# Side-chain choices in a nanobody against HicB

The target is the HicB protein from Chroococcales.

Target sequence: MMKYKGYEAKIEYDEEDRLFFGRVINIKDVIVFDGLSVDELEQAFHEVIDEYLSDCQTLNKTPEKPISQLSSLMSGE

Starting nanobody, numbered sequentially along the chain: QLQLVESGGGLVQAGGSMRLSCAASRNIIRYSVGWHRQAPGKQRELVAKIESYLTDYADSVKGRFTISRDNTKNTVYLQMNSLKVEDTAVYYCAARDHKTREDYWGQGTQVTVSS

This is the structural model for those sequences.
């Protein structure tokens, strides 16, 4: 499971399209990315998260933040 | 390899509502999926598009049409409200793989709005 800026992504290999596919989990917004190698996939993940945060700013949308069990405990919320 | 099948079209009175469905043969969550329409003698035009967390609409349908997705059913919907005679067209579902830039098209479904 990849992690970046508090987001987590589940990774799968898509045999039909012959690529690695990632989806950000524990949020309602659909954020997806893909890559042909682990390095490409990780770069795509970082890029899509940075784009998401930038788009939220432009759209005056509060970015969804996933709440994990560990993240909730650390925040004391 | 990706197949798209539209359904839900038909005849409706002006002011009415209709929902189109686009069923995909596989998961389409990573695709850009849109509805296009073509009236007789006119060029095909984009009506609505959903990609990731973003949606976009043609000005002529903004506020009247809503695109949505149910990823558990591999299905994209177009809810059409306040229909006008000018909305009469064949509606096509299309999906684009953003990685390969390949386009996949359904066969279309007729929507006819009568006055």
């Amino acid at each position: 499971m990849m992690k970046y800026k508090g987001y987590e992504a589940k990774i799968e290999y898509d045999e039909e399209d012959r690529l690695f596919f990632g989806r950000v989990i524990n949020i309602k917004d659909v954020i997806v990315f893909d890559g042909l190698s682990v390095d490409e996939l990780e770069q795509a993940f970082h890029e899509v998260i940075d784009e998401y945060l930038s788009d939220c700013q432009t759209l005056n949308k509060t970015p969804e933040k996933p709440i994990s069990q560990l993240s909730s405990l650390m925040s004391g919320e | 390899q990706l197949q798209l099948v539209e359904s839900g079209g038909g005849l409706v009175q002006a002011g009415g509502s209709m929902r189109l469905s686009c069923a995909a043969s596989r998961n389409i969550i990573r695709y850009s999926v849109g509805w296009h329409r073509q009236a007789p003698g006119k060029q095909r035009e984009l009506v609505a598009k959903i990609e990731s967390y973003l949606t976009d609409y043609a000005d002529s349908v903004k506020g009247r049409f809503t695109i949505s997705r149910d990823n558990t059913k591999n299905t994209v919907y177009l809810q059409m409200n306040s229909l006008k005679v000018e909305d009469t067209a064949v509606y096509y579902c299309a999906a684009r793989d953003h990685k390969t830039r390949e386009d996949y098209w359904g066969q279309g479904t007729q929507v006819t709005v009568s006055s």

All structures and binding effects here are computational predictions, not measurements.

## The CDR1 and CDR2 contacts

The first design combines R26K and Y31R in CDR1, and predicted binding is essentially unchanged. The binder's Arg26 forms salt bridges with the target's Asp14, Glu16 and Asp17. Lys26 loses the bridge to Asp14 but keeps the others and still rests against Glu16. At binder position 31, tyrosine's hydrogen bond to target Asp17 becomes an arginine salt bridge. This acidic stretch seems to accept either arrangement, though a loss at one position could mask a gain at the other. The starting sequence remains the template, the best design so far, on which each new one is built.

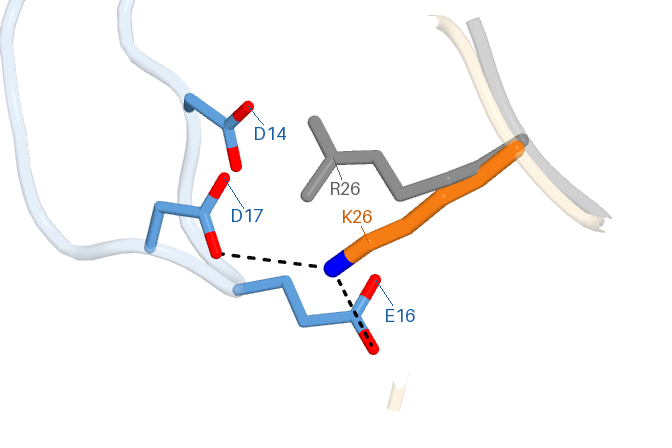
R26K beside target Asp14, Glu16 and Asp17, with the old side chain in gray, the new one in orange and the target's residues in blue. Dashes in these pictures mark polar contacts in a single prediction; the text goes by what most predictions agree on, which may be fewer bonds.

With Y53F in CDR2, predicted affinity falls. The binder's Tyr53 lies against target Asp29, Ile31, Tyr52 and Asp55, hydrogen-bonds to Asp55 and pairs its backbone with that of target Val30. The phenylalanine design cannot be placed reliably on HicB, so its contacts are unknown. Phenylalanine lacks only the hydroxyl, which suggests that this site favors a ring able to donate a hydrogen bond.

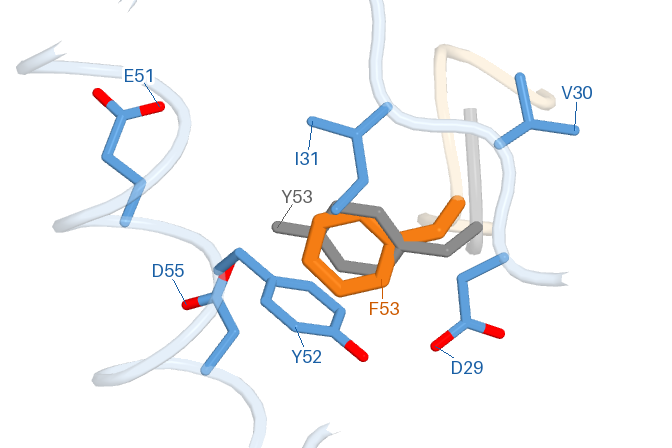
Y53F with target Asp29, Val30, Ile31, Tyr52 and Asp55.

Pairing Y53W with H98P in CDR3 improves predicted binding. Trp53 keeps the tyrosine's contacts, including the hydrogen bond to target Asp55, and also reaches Val48 and Glu51 in the target's helix. Pro98 has no stable contact, whereas His98 hydrogen-bonds to target Asp34. Elsewhere in the binder, framework Arg69 settles against target Val30, Ser52 loses its hydrogen bond to that residue's backbone, and Arg30 gives up its packing against target Asp17 and its bridge to Asp34.

The larger indole ring, which still offers a donor, is a plausible source of the gain, but the two mutations are not tested separately. Both carry forward in the new template.

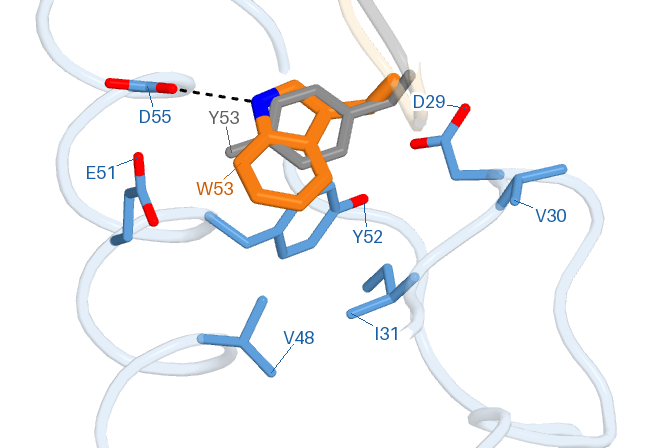
Y53W among target Asp29, Ile31, Val48, Glu51, Tyr52 and Asp55.

Back in CDR1, R26N makes predicted affinity fall sharply. In this template, Arg26 bridges to target Asp14 and Asp17 and leans on Glu16. The shorter, neutral Asn26 only hydrogen-bonds to Glu16. Its binder neighbors suffer too: Arg30 comes off target Leu19, and Tyr31 loses its hydrogen bond to Asp17. A long, positive side chain here probably helps hold the whole loop against the acidic stretch.

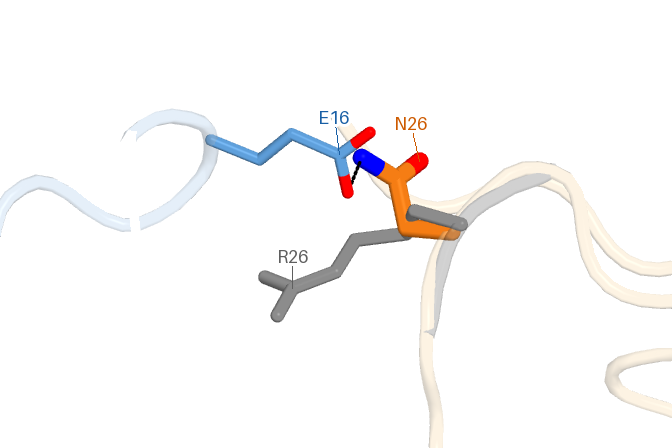
R26N near target Glu16, with the old binder laid onto the new pose.

R30Q is predicted to be very harmful. The binder's Arg30 does two jobs, pairing its charge with target Asp14 and Asp17 while lying across Leu19 and Phe21 on a target strand. Gln30 touches Phe21 and Val32 and hydrogen-bonds to Asp34, but cannot form salt bridges. The binder's Arg26 also loses its hold on Asp14 and Glu16, and Tyr31 its bond to Asp17. A neutral hydrogen bond appears to be a poor replacement for charge on this surface.

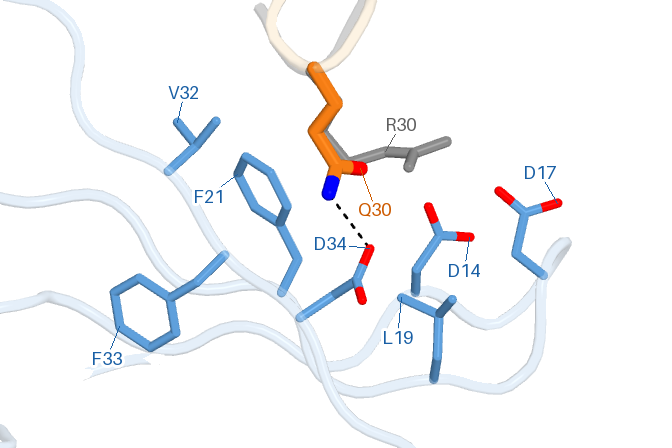
R30Q with target Asp14, Asp17, Leu19, Phe21, Val32 and Asp34.

## Around the target's helices and strands

Combining L54H in CDR2 with K99N in CDR3 reduces predicted binding. Leu54 only grazes target Asp55 and Leu59, while His54 gains a hydrogen bond to Asp55. Lys99 has a salt bridge to target Asp34, while Asn99 hardly reaches that residue or Leu19. The lost bridge may outweigh the new hydrogen bond, although either mutation could be responsible.

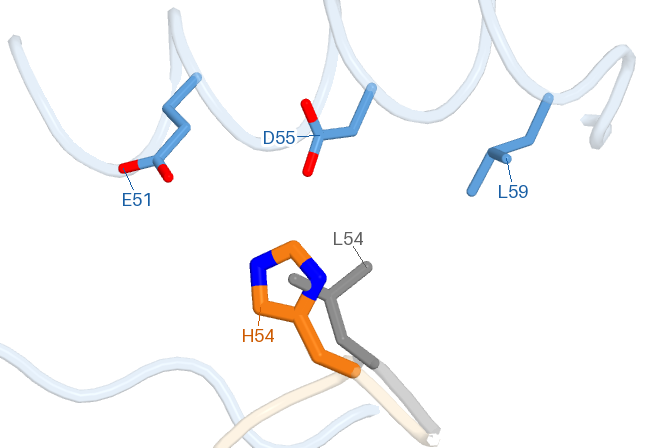
L54H beside target Glu51, Asp55 and Leu59.

L54K on its own lowers predicted affinity. In place of leucine's glancing contact with target Asp55 and Leu59, Lys54 makes a salt bridge to Glu51 on the same helix. That looks favorable, so the contacts do not explain the result. One possibility is that the bridge fails to repay the cost of immobilizing a flexible, well-hydrated lysine.

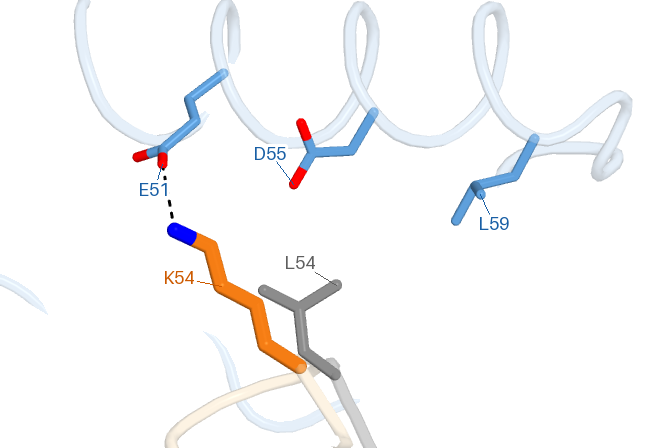
L54K with target Glu51, Asp55 and Leu59.

Predicted binding is reduced by R30K in CDR1. Lys30 retains arginine's bridge to target Asp17 and its contact with Phe21, but misses Asp14 and Leu19. The binder's Tyr31 again loses its hydrogen bond to Asp17. The penalty is smaller than with glutamine, suggesting that charge supplies part of what this position needs and arginine's broad, flat guanidinium group adds more.

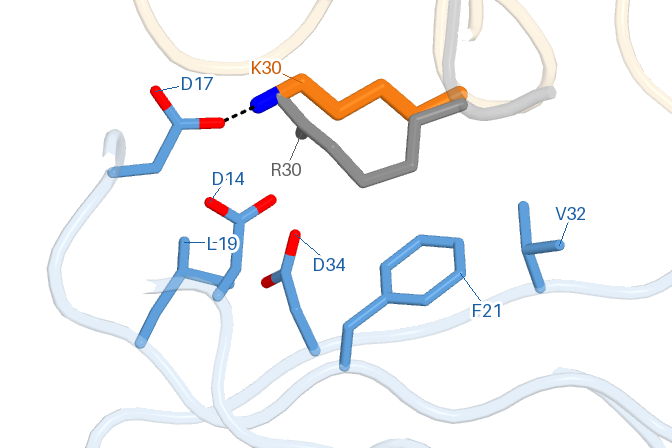
R30K among target Asp14, Asp17, Leu19 and Phe21.

With K99R in CDR3, predicted affinity rises. Lys99 pairs only with Asp34 on a target strand, whereas Arg99 spans both Asp34 and the helical Glu40. The binder's Arg30 also switches a salt bridge from target Asp14 to Asp34. Arginine's extra reach and spread-out donors probably let it engage neighboring carboxylates at once. This design becomes the template, with Arg99 joining Trp53 and Pro98.

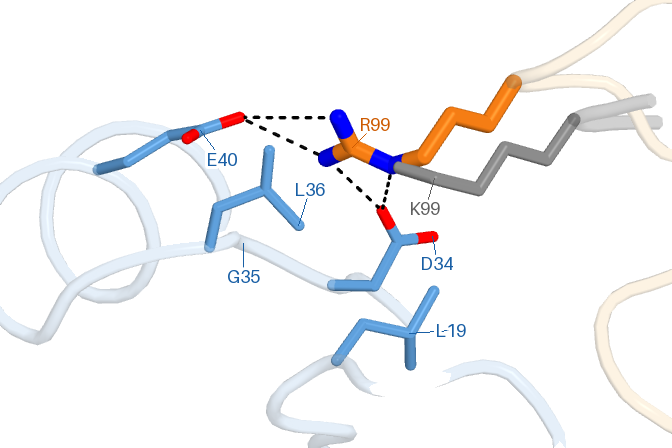
K99R with target Leu19, Asp34 and Glu40.

At the same position, R99H is predicted to be harmful. His99 rests against target Asp34 and hydrogen-bonds to it, but arginine's salt bridges to Asp34 and Glu40 are gone. The binder's Arg30 shifts from Asp34 back to Asp14. Histidine is shorter and mostly uncharged at neutral pH, which likely makes it a weaker partner for these acids.

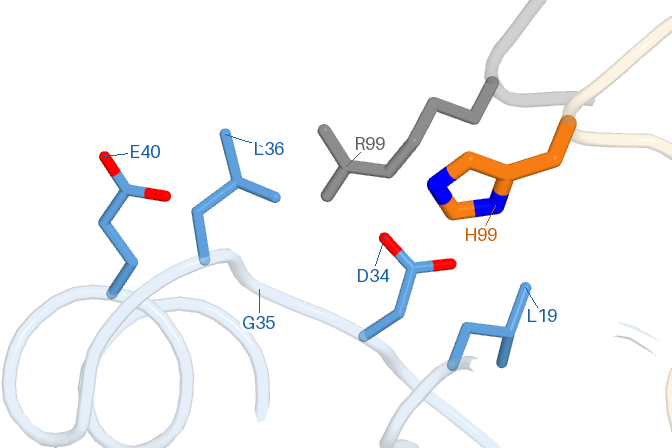
R99H beside target Leu19, Asp34 and Glu40.

The design carrying R30Y and W53I has greatly reduced predicted binding. It yields no dependable model of the complex, so only the old contacts can guide an explanation. Tyrosine lacks the charge that the binder's Arg30 offers target Asp17 and Asp34. Isoleucine has neither the broad ring that Trp53 lays against the target's loop and helix nor a side-chain donor for Asp55. The damage cannot be divided between the two mutations.

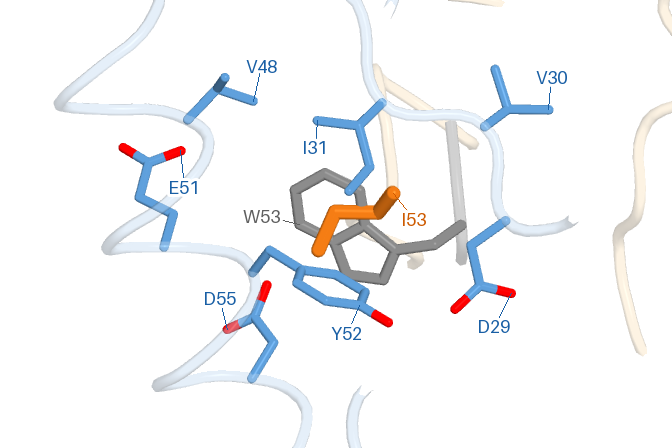
W53I with target Asp29, Ile31, Val48, Glu51, Tyr52 and Asp55.

When I29H in CDR1 is combined with R99K, predicted affinity falls steeply. Here too, the nanobody's placement is uncertain. In the template, Ile29 sits on a largely nonpolar patch formed by target Phe21, Arg23, Val30 and Val32, which a polar histidine may suit poorly. R99K also removes the arginine that bridges to target Asp34 and Glu40, undoing an earlier gain, so I29H cannot take all the blame.

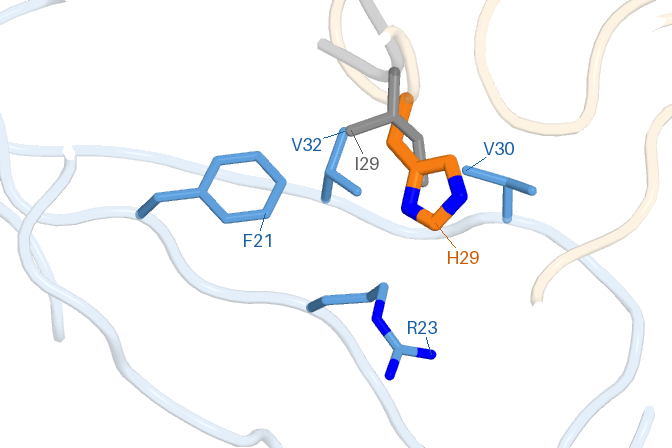
I29H against target Phe21, Arg23, Val30 and Val32.

## The surface around target Val30 to Asp34

S52R in CDR2 is predicted to be helpful. Ser52 merely brushes target Val30 and Val32, while the much longer Arg52 reaches the helix and forms a salt bridge with Glu51. The mutation appears to add a charge pair while giving up very little. Lys54 reaches the same target glutamate with the opposite outcome, so the position supplying a bridge seems to matter. Arg52 is carried into the template.

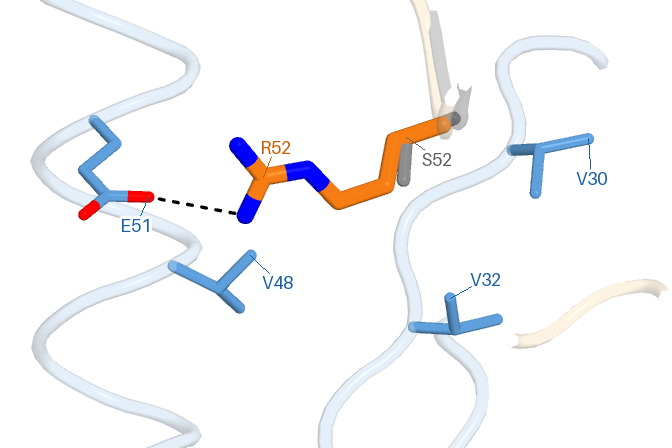
S52R with target Val30, Val32, Val48 and Glu51.

Applied to this template, R99H again reduces predicted binding. Arg99 bridges to target Asp34 and Glu40 and hydrogen-bonds to the Asp34 backbone, whereas His99 only rests on Leu19. In the binder's CDR1, Arg30 trades its Asp34 contacts for a bridge to Asp14, and Arg26 loses its bridge to Glu16. The same outcome in two backgrounds strengthens the case for a long, charged side chain at position 99.

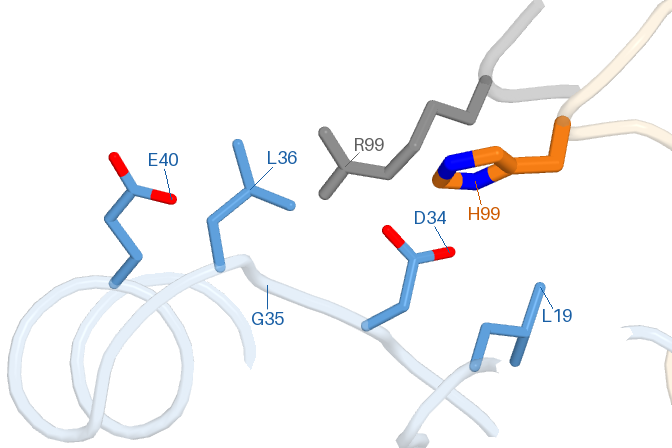
R99H among target Leu19, Asp34, Gly35, Leu36 and Glu40.

Together, I29P and L54Y cause a large fall in predicted affinity. Pro29 makes only faint contact with target Phe21, Arg23, Val30 and Val32, the patch that Ile29 covers. Tyr54 engages target Asp55 more closely than leucine does, packing against it and hydrogen-bonding to it.

The surrounding contacts shift as well. The binder's Arg26 and Asn27 pick up target Asp14, and Asn27 meets Phe21. However, binder Arg30 stops packing against Asp17, and Trp53 loses both target Asp29 and its backbone hydrogen bond to Val30. Proline's constrained backbone may reshape CDR1 and unseat the nanobody, though the bulky tyrosine next to Trp53 could also contribute.

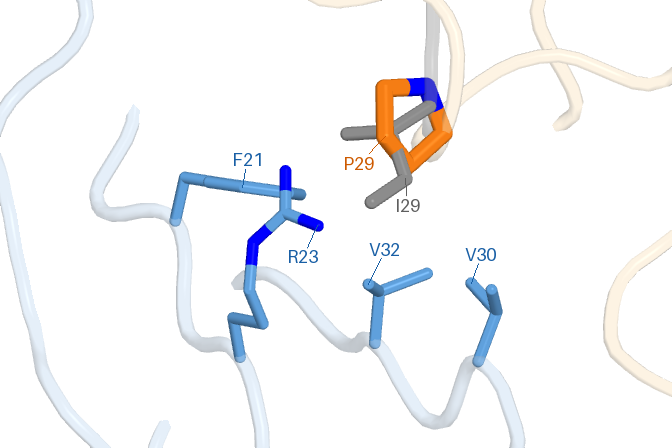
I29P with target Phe21, Arg23, Val30 and Val32.

Predicted affinity falls with R52N. Asn52 finds a hydrogen bond to the backbone of target Val32 but gives up arginine's salt bridge to Glu51. Like serine, it is short and neutral, which supports the idea that this position benefits from carrying a positive charge out to the helix.

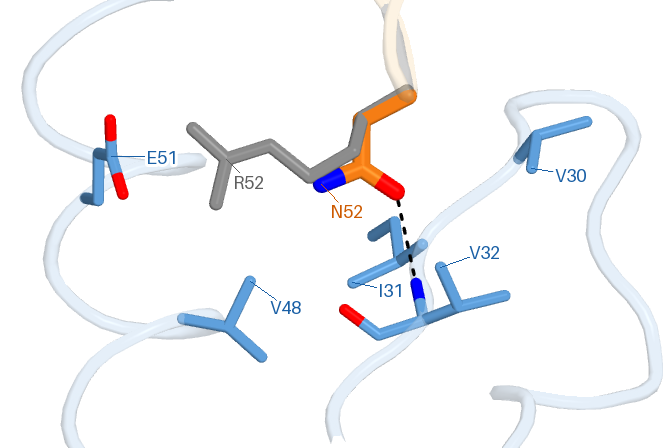
R52N beside target Val30, Val32 and Glu51.

W53K severely reduces predicted binding. No trustworthy arrangement of the complex emerges, so the lysine's contacts are unknown. The binder's Trp53 spreads across target Asp29, Ile31, Val48, Glu51, Tyr52 and Asp55, and a thin, flexible lysine is unlikely to cover that surface. Despite the acids lining the site, positive charge seems to be no substitute for a ring that can donate a hydrogen bond.

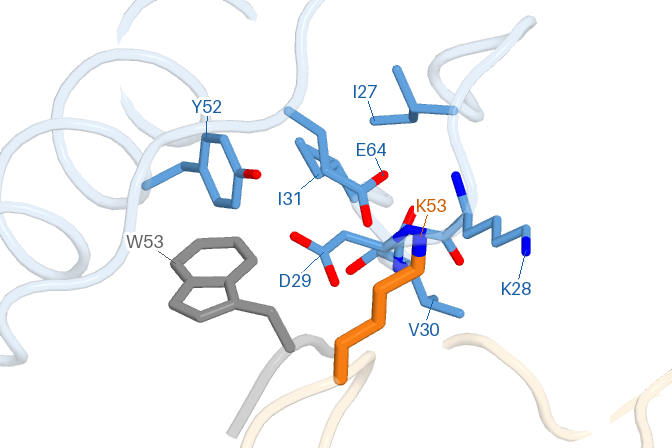
W53K near target Asp29, Val30, Ile31, Tyr52 and Glu64, with the variant laid onto the earlier design's pose.

## The interface as a whole

The best design carries S52R, Y53W, H98P and K99R. Its predicted binding is greatly improved over the start, and its interface is modelled with confidence.

Its sequence: QLQLVESGGGLVQAGGSMRLSCAASRNIIRYSVGWHRQAPGKQRELVAKIERWLTDYADSVKGRFTISRDNTKNTVYLQMNSLKVEDTAVYYCAARDPRTREDYWGQGTQVTVSS

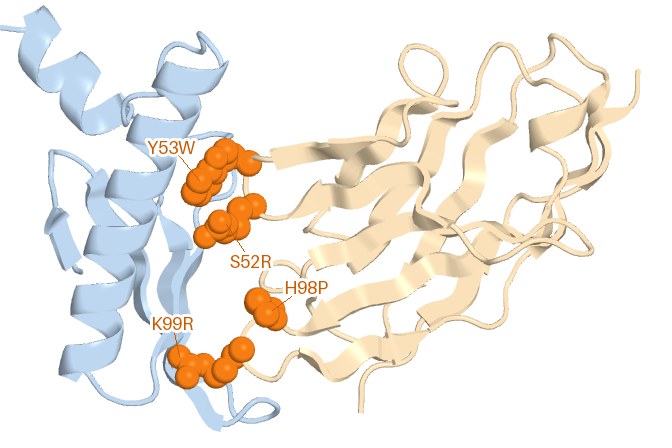
The whole final complex, with the target in pale blue, the binder in pale orange and the side chains that differ from the start as orange spheres.

Against this acidic face of HicB, the predictions favor long, positive side chains at particular binder positions. Arginine does best at 30, where it combines salt bridges with packing against target Leu19 and Phe21, at 52, facing Glu51, and at 99, spanning Asp34 and Glu40. Position 26 also favors a positive charge, with lysine tolerated at least alongside Y31R.

Two further binder positions supply much of the packing. Position 53 favors an aromatic ring with a donor for target Asp55, tryptophan in the best design. Isoleucine at 29 suits the nonpolar patch, although its replacements appear only in double mutants.

The predictions argue against short or neutral residues at the arginine positions, and against removing the ring or its donor at 53. They also favor keeping the binder's Leu54: every replacement tried there gains a polar contact, yet none of those designs improves predicted binding.